The target is a tautomerase from Hyphomicrobiales, possibly a single domain of it.

Target sequence: MPLLKIHTIEGRTSEEISTLLDVLHRAMVDSFGVPEDDRYQILSQHPADHLRALDTGLGFTRTKKFVLVEIVSRPRPRAQKELFYEKACSGLLRACGIGSTDVMFTFVTNSDEDWSFGLGQAQFLTGAL

Starting nanobody, numbered sequentially along the chain: QVQLAESGGGLVQPGGSLRLSCSASGGTSKLKLMGWYRQAPGKQRELVASILLKSSGLTNYADSVKGRFTISRDNVEKRVYLEMNNLKPEDTAVYYCNADDFSIIYWGQGTQVTVSS

Predicted starting complex, target first:
């Protein structure tokens, strides 16, 4: 049940955005082994001067294609996270032309009680999930 | 299983042109993307071009081939083409067709392209 928050620089068409979101969803499903229907994505497009990303001294250059993917999730094993980085970057390159030096990921880990999917209930606590 | 068949490779002089073709057969209904990769000896396989099989057919190209190569599709026959113009010696590689449902990646056997004077 991860929530993906995706931050991009302005300039993509709706079809480019839809393709990007589909790639990330597939990578998540395949990496985490979650149901296909676990899809929660928020895409934000920013003016270029509102999203500033350097390289943390790693020696690569970001372009206007830069994408920050924030994953809000209950704890995930290291292996699943690393597989997600690999699958997402591979798909973004193939389908979107986004090189891996333009893709950044960060996880925000939370717990069962931090999720309410509806009905004013925490479904991980009620046993519905 | 998806099966990919490539054709159109060969030997060409610098400045020349080639057209590669790839057809997909088998369980192709879920395919979303087709494209071309290449691998020169001692180098990693790299993306050349890709095209979406649905919607408008959005294309992506490696920077090294932009303006020289064109990918196109025939969705009725599940076929893609790579028209390669103004070929250079650095374009010499084995060219692989690929097909992709965003989960499983299928590869062809490869076709040799050699650009030599």
């Amino acid at each position: 049940m991860p929530l993906l928050k995706i931050h991009t620089i302005e300039g993509r068409t709706s079809e480019e955005i839809s393709t990007l979101l589909d790639v990330l969803h597939r990578a998540m499903v395949d990496s985490f082994g979650v149901p296909e229907d676990d899809r929660y994505q928020i895409l934000s497009q920013h003016p270029a001067d509102h999203l500033r990303a350097l390289d943390t001294g790693l020696g690569f250059t970001r372009t206007k294609k830069f994408v920050l993917v924030e994953i809000v999730s209950r704890p995930r094993p290291r292996a699943q996270k690393e597989l997600f980085y690999e699958k997402a970057c591979s798909g973004l390159l193939r389908a979107c032309g986004i090189g891996s030096t333009d893709v950044m990921f960060t996880f925000v880990t939370n717990s069962d009680e931090d999720w309410s999917f509806g009905l004013g209930q925490a479904q991980f606590l009620t046993g519905a999930l | 299983q998806v099966q990919l068949a490539e054709s159109g490779g060969g030997l060409v002089q610098p400045g020349g042109s080639l057209r590669l073709s790839c057809s997909a057969s088998g369980g192709t209904s879920k395919l979303k993307l087709m494209g071309w990769y290449r691998q020169a000896p001692g180098k990693q396989r790299e993306l050349v071009a890709s095209i979406l099989l649905k919607s408008s057919g959005l294309t992506n190209y490696a920077d090294s081939v932009k303006g020289r190569f064109t990918i196109s599709r025939d969705n009725v026959e599940k076929r893609v083409y790579l028209e390669m113009n103004n070929l250079k010696p650095e374009d010499t590689a084995v060219y692989y067709c690929n097909a992709d449902d965003f989960s499983i990646i299928y590869w062809g056997q490869g076709t040799q392209v050699t650009v030599s004077s």

Every structure and binding effect described here is a computer prediction, with nothing measured.

The first candidate replaces S with D at position 56, in the binder's CDR2. The serine hydrogen-bonds to the target's E15 through both backbone and side chain. With this replacement, the binder is predicted to grip the target less well, and it finds no reliable placement. Putting a negative charge beside a glutamate probably turns attraction into repulsion.

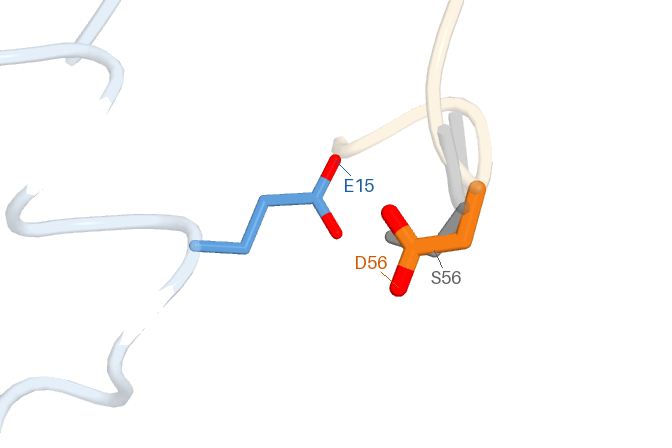
S to D at position 56 beside the target's E15, with the old side chain gray, the new one orange and target residues blue. The close-ups each come from a single predicted structure, whose polar contacts are dashed; a bond that most other predictions lack is treated as absent in the text.

Next is D to Q at position 100, in CDR3, where the aspartate forms a salt bridge with the target's R94. Relative to the working design, still the starting sequence, predicted binding deteriorates sharply. The docking becomes uncertain. Glutamine can hydrogen-bond but is neutral, so the charge pair is likely what is missed.

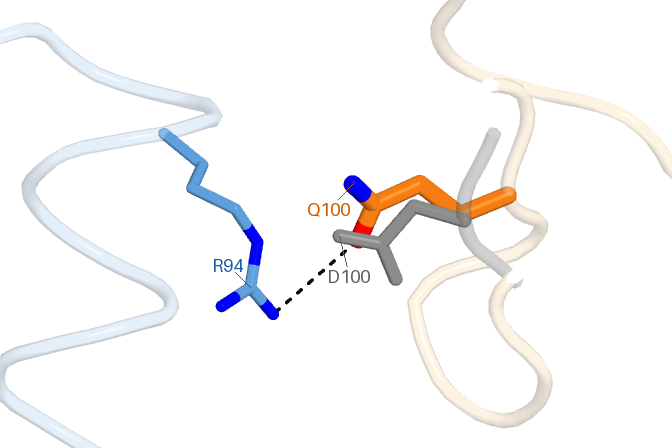
D to Q at position 100, with the target's R94.

Back in CDR2, L becomes F at position 52. The leucine rests against T19 on a target helix. Computed binding after the replacement is much weaker. No dependable complex emerges, though I suspect the rigid ring is too bulky for the space the leucine fills.

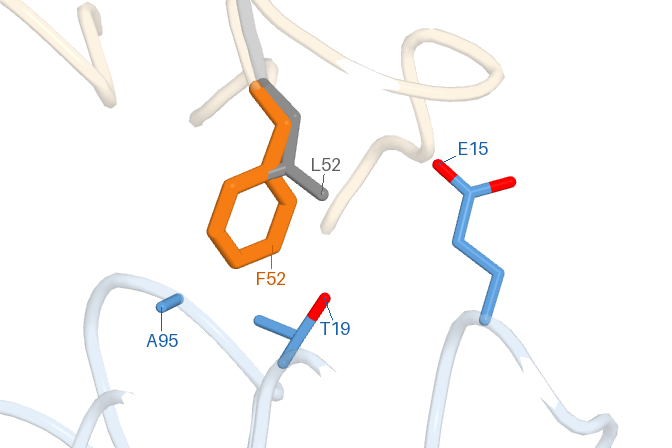
L to F at position 52, laid onto the earlier design's pose, with the target's E15, T19 and A95.

Further along that loop comes K to Y at position 54, where the lysine only grazes the target's E15. Against the working design, this is predicted to make a better binder. The tyrosine lies lightly along the target's E15, T19 and D22. The binder's S55 gains a hydrogen bond to E15, while its framework Y37 loses touch with the target's R94. The benefit may come from the loop settling differently as much as from the ring itself. Y54 joins the working design.

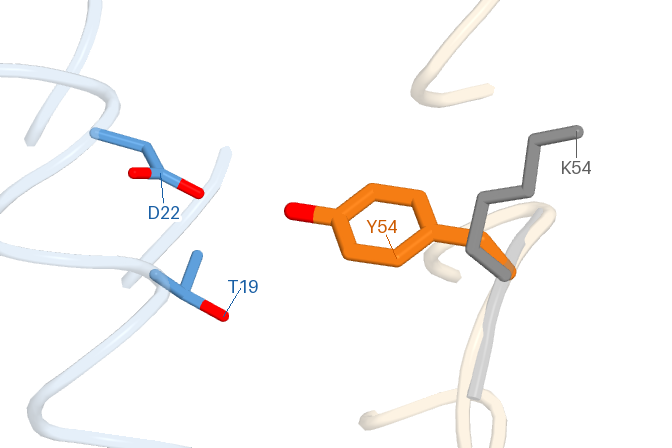
K to Y at position 54, with the target's T19 and D22.

In CDR1, L becomes F at position 33, whose leucine sits against the target's R94 and A95. With phenylalanine here, the modelled grip is far poorer. The ring touches the same residues, so the contacts alone don't explain the loss. Crowding against the helix is one possibility.

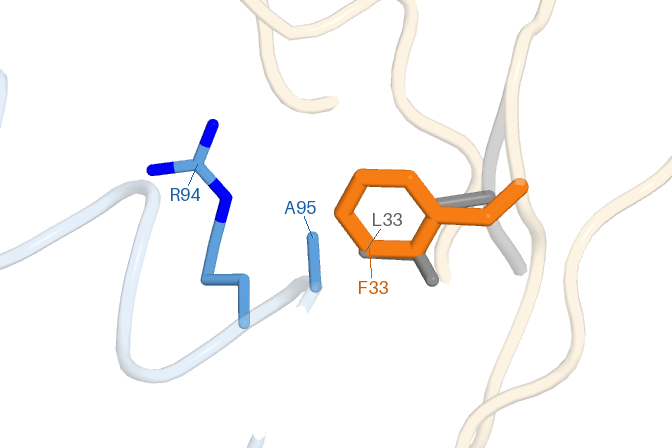
L to F at position 33, with the target's R94 and A95.

The following candidate has L to K at position 58, a CDR2 leucine lying across the target's E15 and E16. Predicted binding falls steeply, and no trustworthy arrangement of the two proteins is found. Lysine looks a natural partner for glutamates, but their side chains have hydrocarbon stems too, and a branched, nonpolar residue may cover those better.

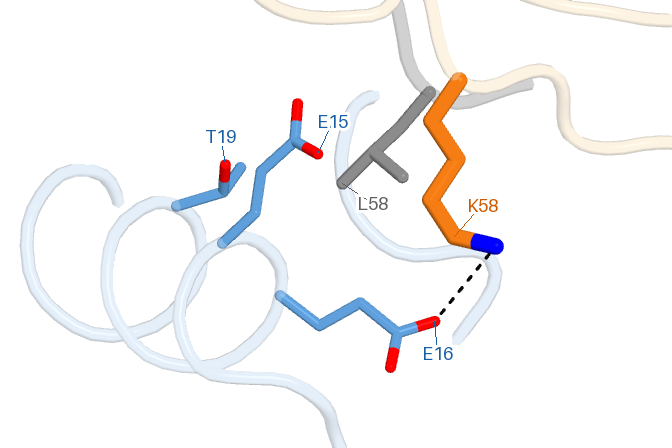
L to K at position 58, with the target's E15, E16 and T19.

L to F at position 52 now returns with Y54 present, again removing the leucine that meets the target's T19. Binding is expected to be much weaker, and the placement is once more uncertain. The nearby tyrosine apparently does nothing to make room for a ring here.

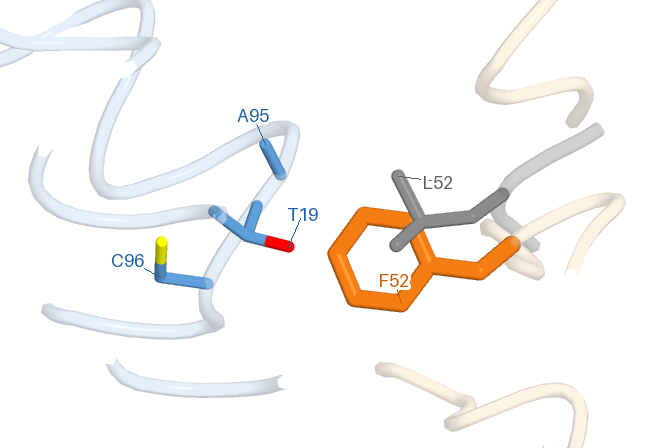
L to F at position 52, with the target's T19, A95 and C96.

Then comes D to W at position 100, where the aspartate both leans on the target's R94 and pairs with its charge. The prediction is a far poorer binder than the working design. Tryptophan contacts the target's G91 and R94, but the salt bridge is gone. Taken with glutamine, this suggests that neither polarity nor surface area substitutes for a negative charge.

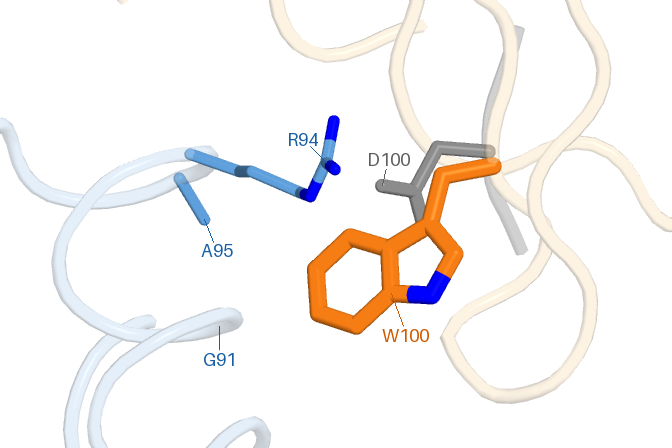
D to W at position 100, with the target's G91, R94 and A95.

One candidate combines L to Q at position 33 with S to R at position 56. The leucine contacts the target's R94 and A95, and the serine hydrogen-bonds to its E15. With both replacements, the binder holds on less well in the model. Q33 keeps R94 but loses A95, while R56 retains the backbone bond and lies against E15 in a salt bridge. Elsewhere the binder's Y37, L52 and Y54 pick up the target's R94, A95 and T19, respectively. These gains don't account for the decline, and neither replacement can be singled out.

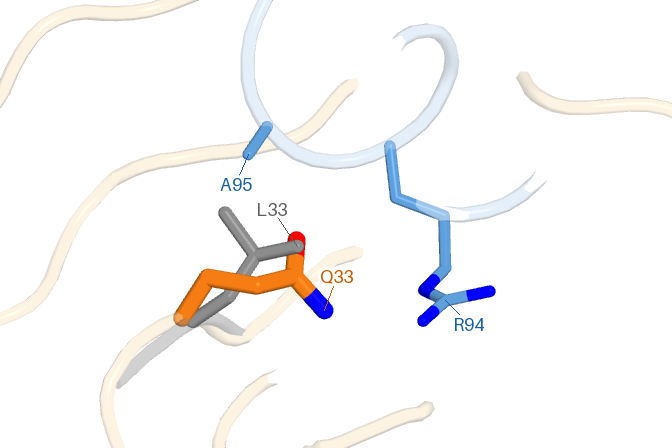
L to Q at position 33, with the target's R94 and A95.

In CDR3, S becomes T at position 103. The serine nestles against the target's R26 and hydrogen-bonds to its D30. Relative to the working design, computed binding deteriorates badly, leaving no convincing docked structure. Threonine keeps the hydroxyl, so its extra methyl group may crowd the site or turn that hydroxyl away.

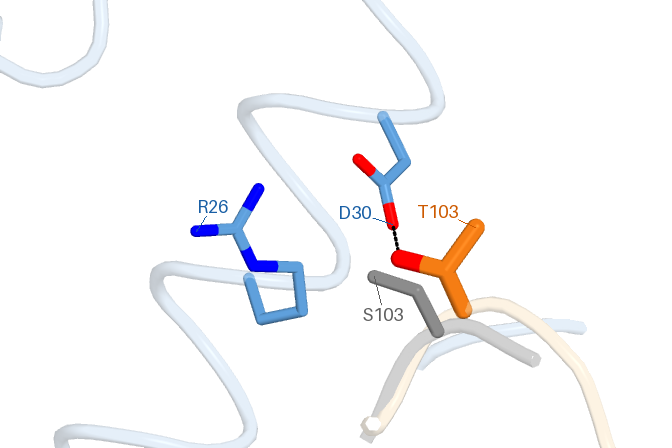
S to T at position 103, with the target's R26 and D30.

Next is S to G at position 55, a CDR2 serine that touches the target's E15 and hydrogen-bonds to it. Predicted binding after this replacement is stronger. Glycine gives up the bond and merely brushes E15, but the binder's Y54 gains a hydrogen bond to the target's T19. Glycine's backbone freedom plausibly lets the loop position the tyrosine better. G55 is carried forward.

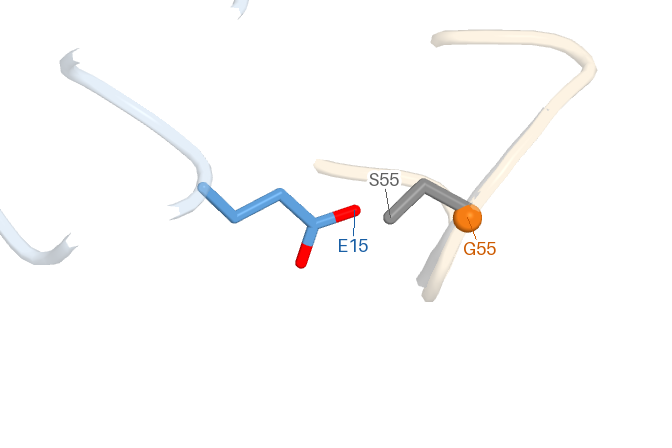
S to G at position 55, with the target's E15.

S to R at position 56 now appears alone, replacing the serine that hydrogen-bonds to the target's E15. Against the updated working design, it is predicted to leave a poorer binder. Arginine keeps the backbone bond and makes a salt bridge with E15. Since aspartate also fared worse, charge seems to matter less here than the close fit of a short hydroxyl side chain.

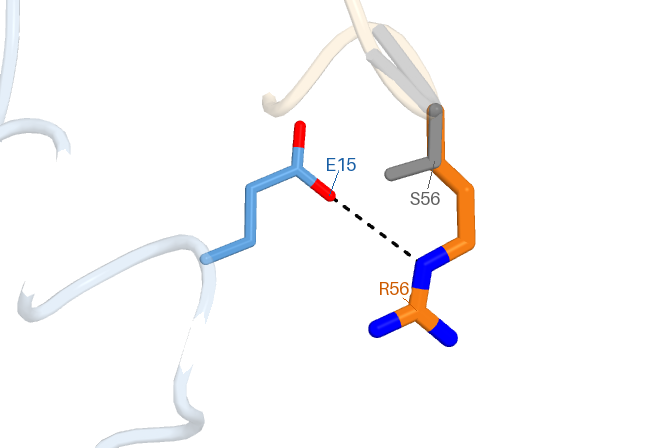
S to R at position 56, with the target's E15.

Another pair follows, L to V at position 33 and L to I at position 58. The first leucine meets the target's R94 and A95, the second its E15 and E16. With these replacements, the binder is expected to grip better. I58 keeps the same partners, whereas V33 only skims R94 and A95. The binder's Y37 regains R94 and its L52 reaches A95. A smaller residue at 33 might let its neighbors settle closer, but the credit cannot be divided between the replacements. Both enter the working design.

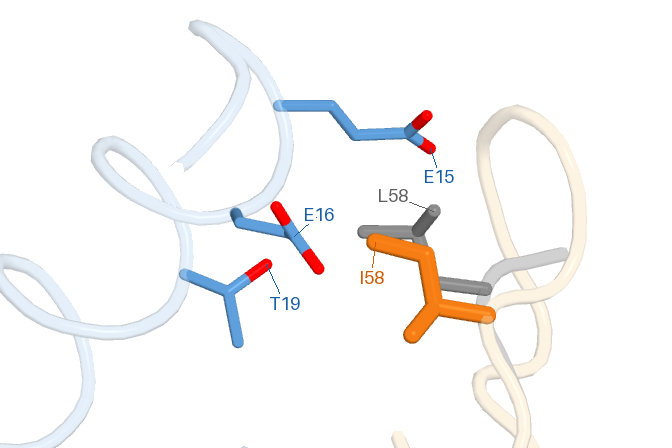
L to I at position 58, with the target's E15, E16 and T19.

The next candidate has V to Y at position 33 and S to H at position 56. The valine lightly touches the target's R94 and A95, and the serine still bonds to its E15. Predicted binding drops far below that of the working design, with no reliable docking. Either replacement could be responsible, given the earlier results for a ring at 33 and for larger side chains at 56.

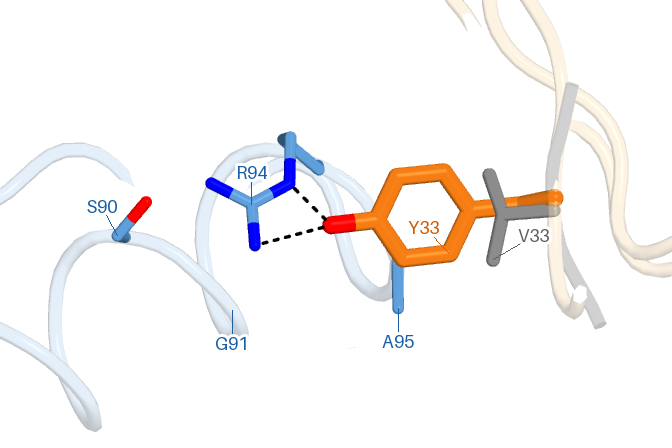
V to Y at position 33, with the target's S90, G91, R94 and A95.

S to N at position 56 exchanges the hydroxyl that bonds to the target's E15 for an amide. Modelled binding after this replacement is weaker. Only the backbone bond to E15 survives. The binder's framework N60 also loses its hydrogen bond to the target's A95 backbone and its contact with C96, and the binder's K66 moves away from the like-charged target K65. Even a modest enlargement at 56 seems to shift how the binder sits.

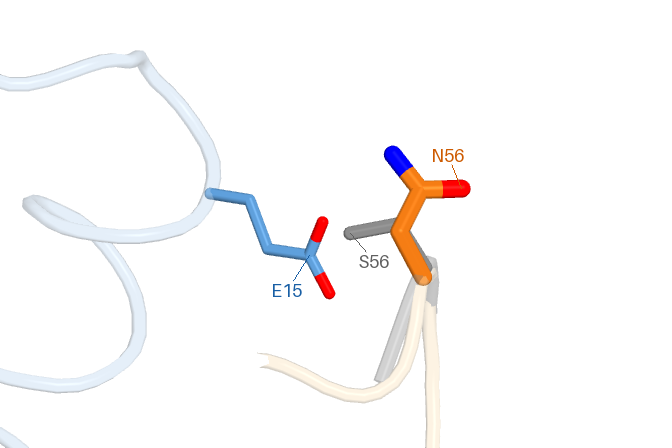
S to N at position 56, with the target's E15.

At position 103, S becomes Q, removing the serine that touches the target's R26 and bonds to its D30. The computed result is a much poorer binder than the working design. Glutamine still meets R26 but makes no bond to D30. As with threonine, a larger polar group appears unable to reproduce serine's geometry.

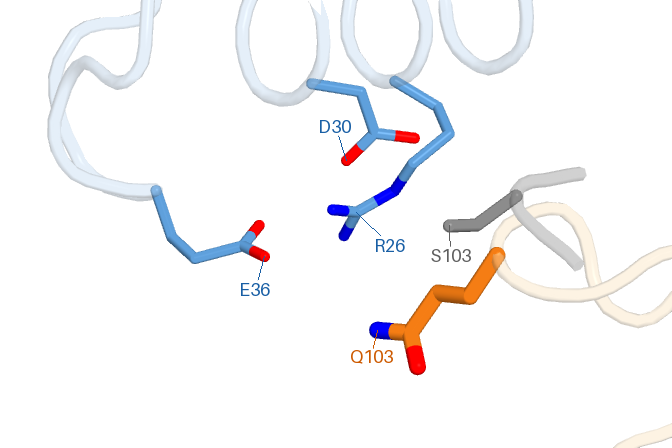
S to Q at position 103, with the target's R26, D30 and E36.

In CDR2, G becomes P at position 55, where the glycine has only glancing contact with the target's E15. With proline, the predicted grip is far worse. Proline presses against E15, but the binder's Y54 loses its hydrogen bond to the target's T19. That bond was also absent alongside serine in the design glycine improved on, which supports the idea that the loop benefits from flexibility here.

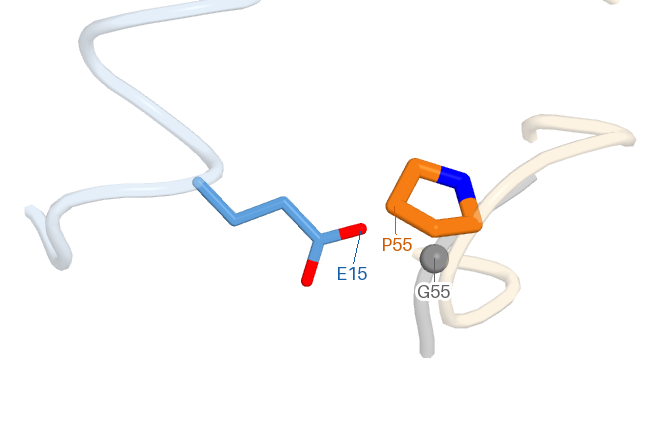
G to P at position 55, with the target's E15.

In CDR3, F to Y at position 102 comes with S to G at position 103. The phenylalanine sits against the target's V23, R26 and A95, while the serine contacts R26 and bonds to D30. Relative to the working design, predicted binding deteriorates greatly. Y102 keeps the same neighbors, but G103 loses R26 and scarcely reaches D30. The missing serine hydroxyl is a plausible cause, though the new tyrosine hydroxyl in a partly nonpolar site could also contribute.

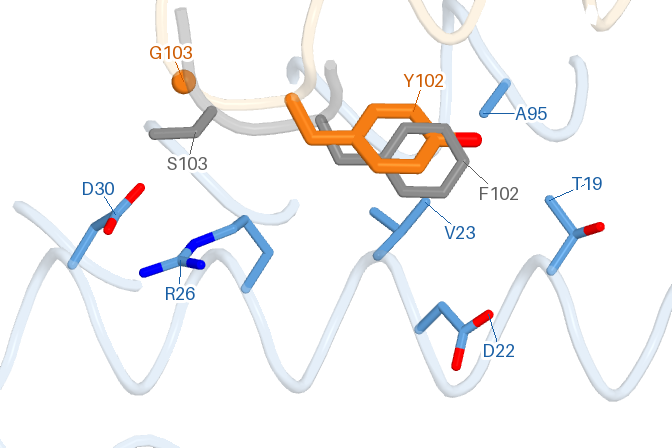
F to Y at position 102 and S to G at position 103, with the target's T19, D22, V23, R26, D30 and A95.

The best design overall carries L to V at position 33, K to Y at position 54, S to G at position 55 and L to I at position 58. It is predicted to bind far better than the starting nanobody, and its interface is modelled with confidence.

Final sequence: QVQLAESGGGLVQPGGSLRLSCSASGGTSKLKVMGWYRQAPGKQRELVASILLYGSGITNYADSVKGRFTISRDNVEKRVYLEMNNLKPEDTAVYYCNADDFSIIYWGQGTQVTVSS

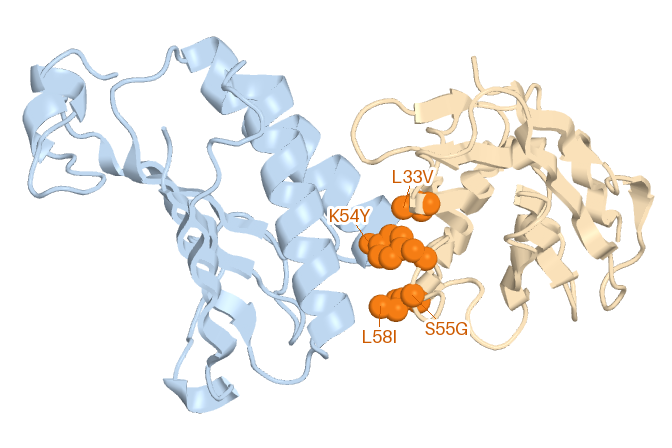
The final complex, with the target pale blue, the binder pale orange and the side chains that differ from the start as orange spheres.

What the predictions favor against this target is a close fit to two helical stretches, E15 to D30 and S90 to C96. In the binder's CDR3, they favor a negative charge at 100 for the target's R94 and serine at 103 for its D30. Phenylalanine at 102 covers the target's V23, R26 and A95, though it was never varied alone.

In CDR2, the preferences are leucine at 52 against the target's T19 and A95, tyrosine at 54 bonding to T19, flexible glycine at 55, serine at 56 for E15, and a branched nonpolar residue at 58 over E15 and E16. Position 33 in CDR1 appears to suit a modest aliphatic side chain. The binder's Y37, L47, S50, N60 and I105 also engage the target from L93 to G97, but their preferences are untested.

The predictions argue against aromatic rings at binder positions 33 and 52, proline at 55, a neutral residue at 100, and enlarging the serines at 56 and 103. They also warn against adding positive charge at 56 or 58 simply because the target offers glutamates nearby.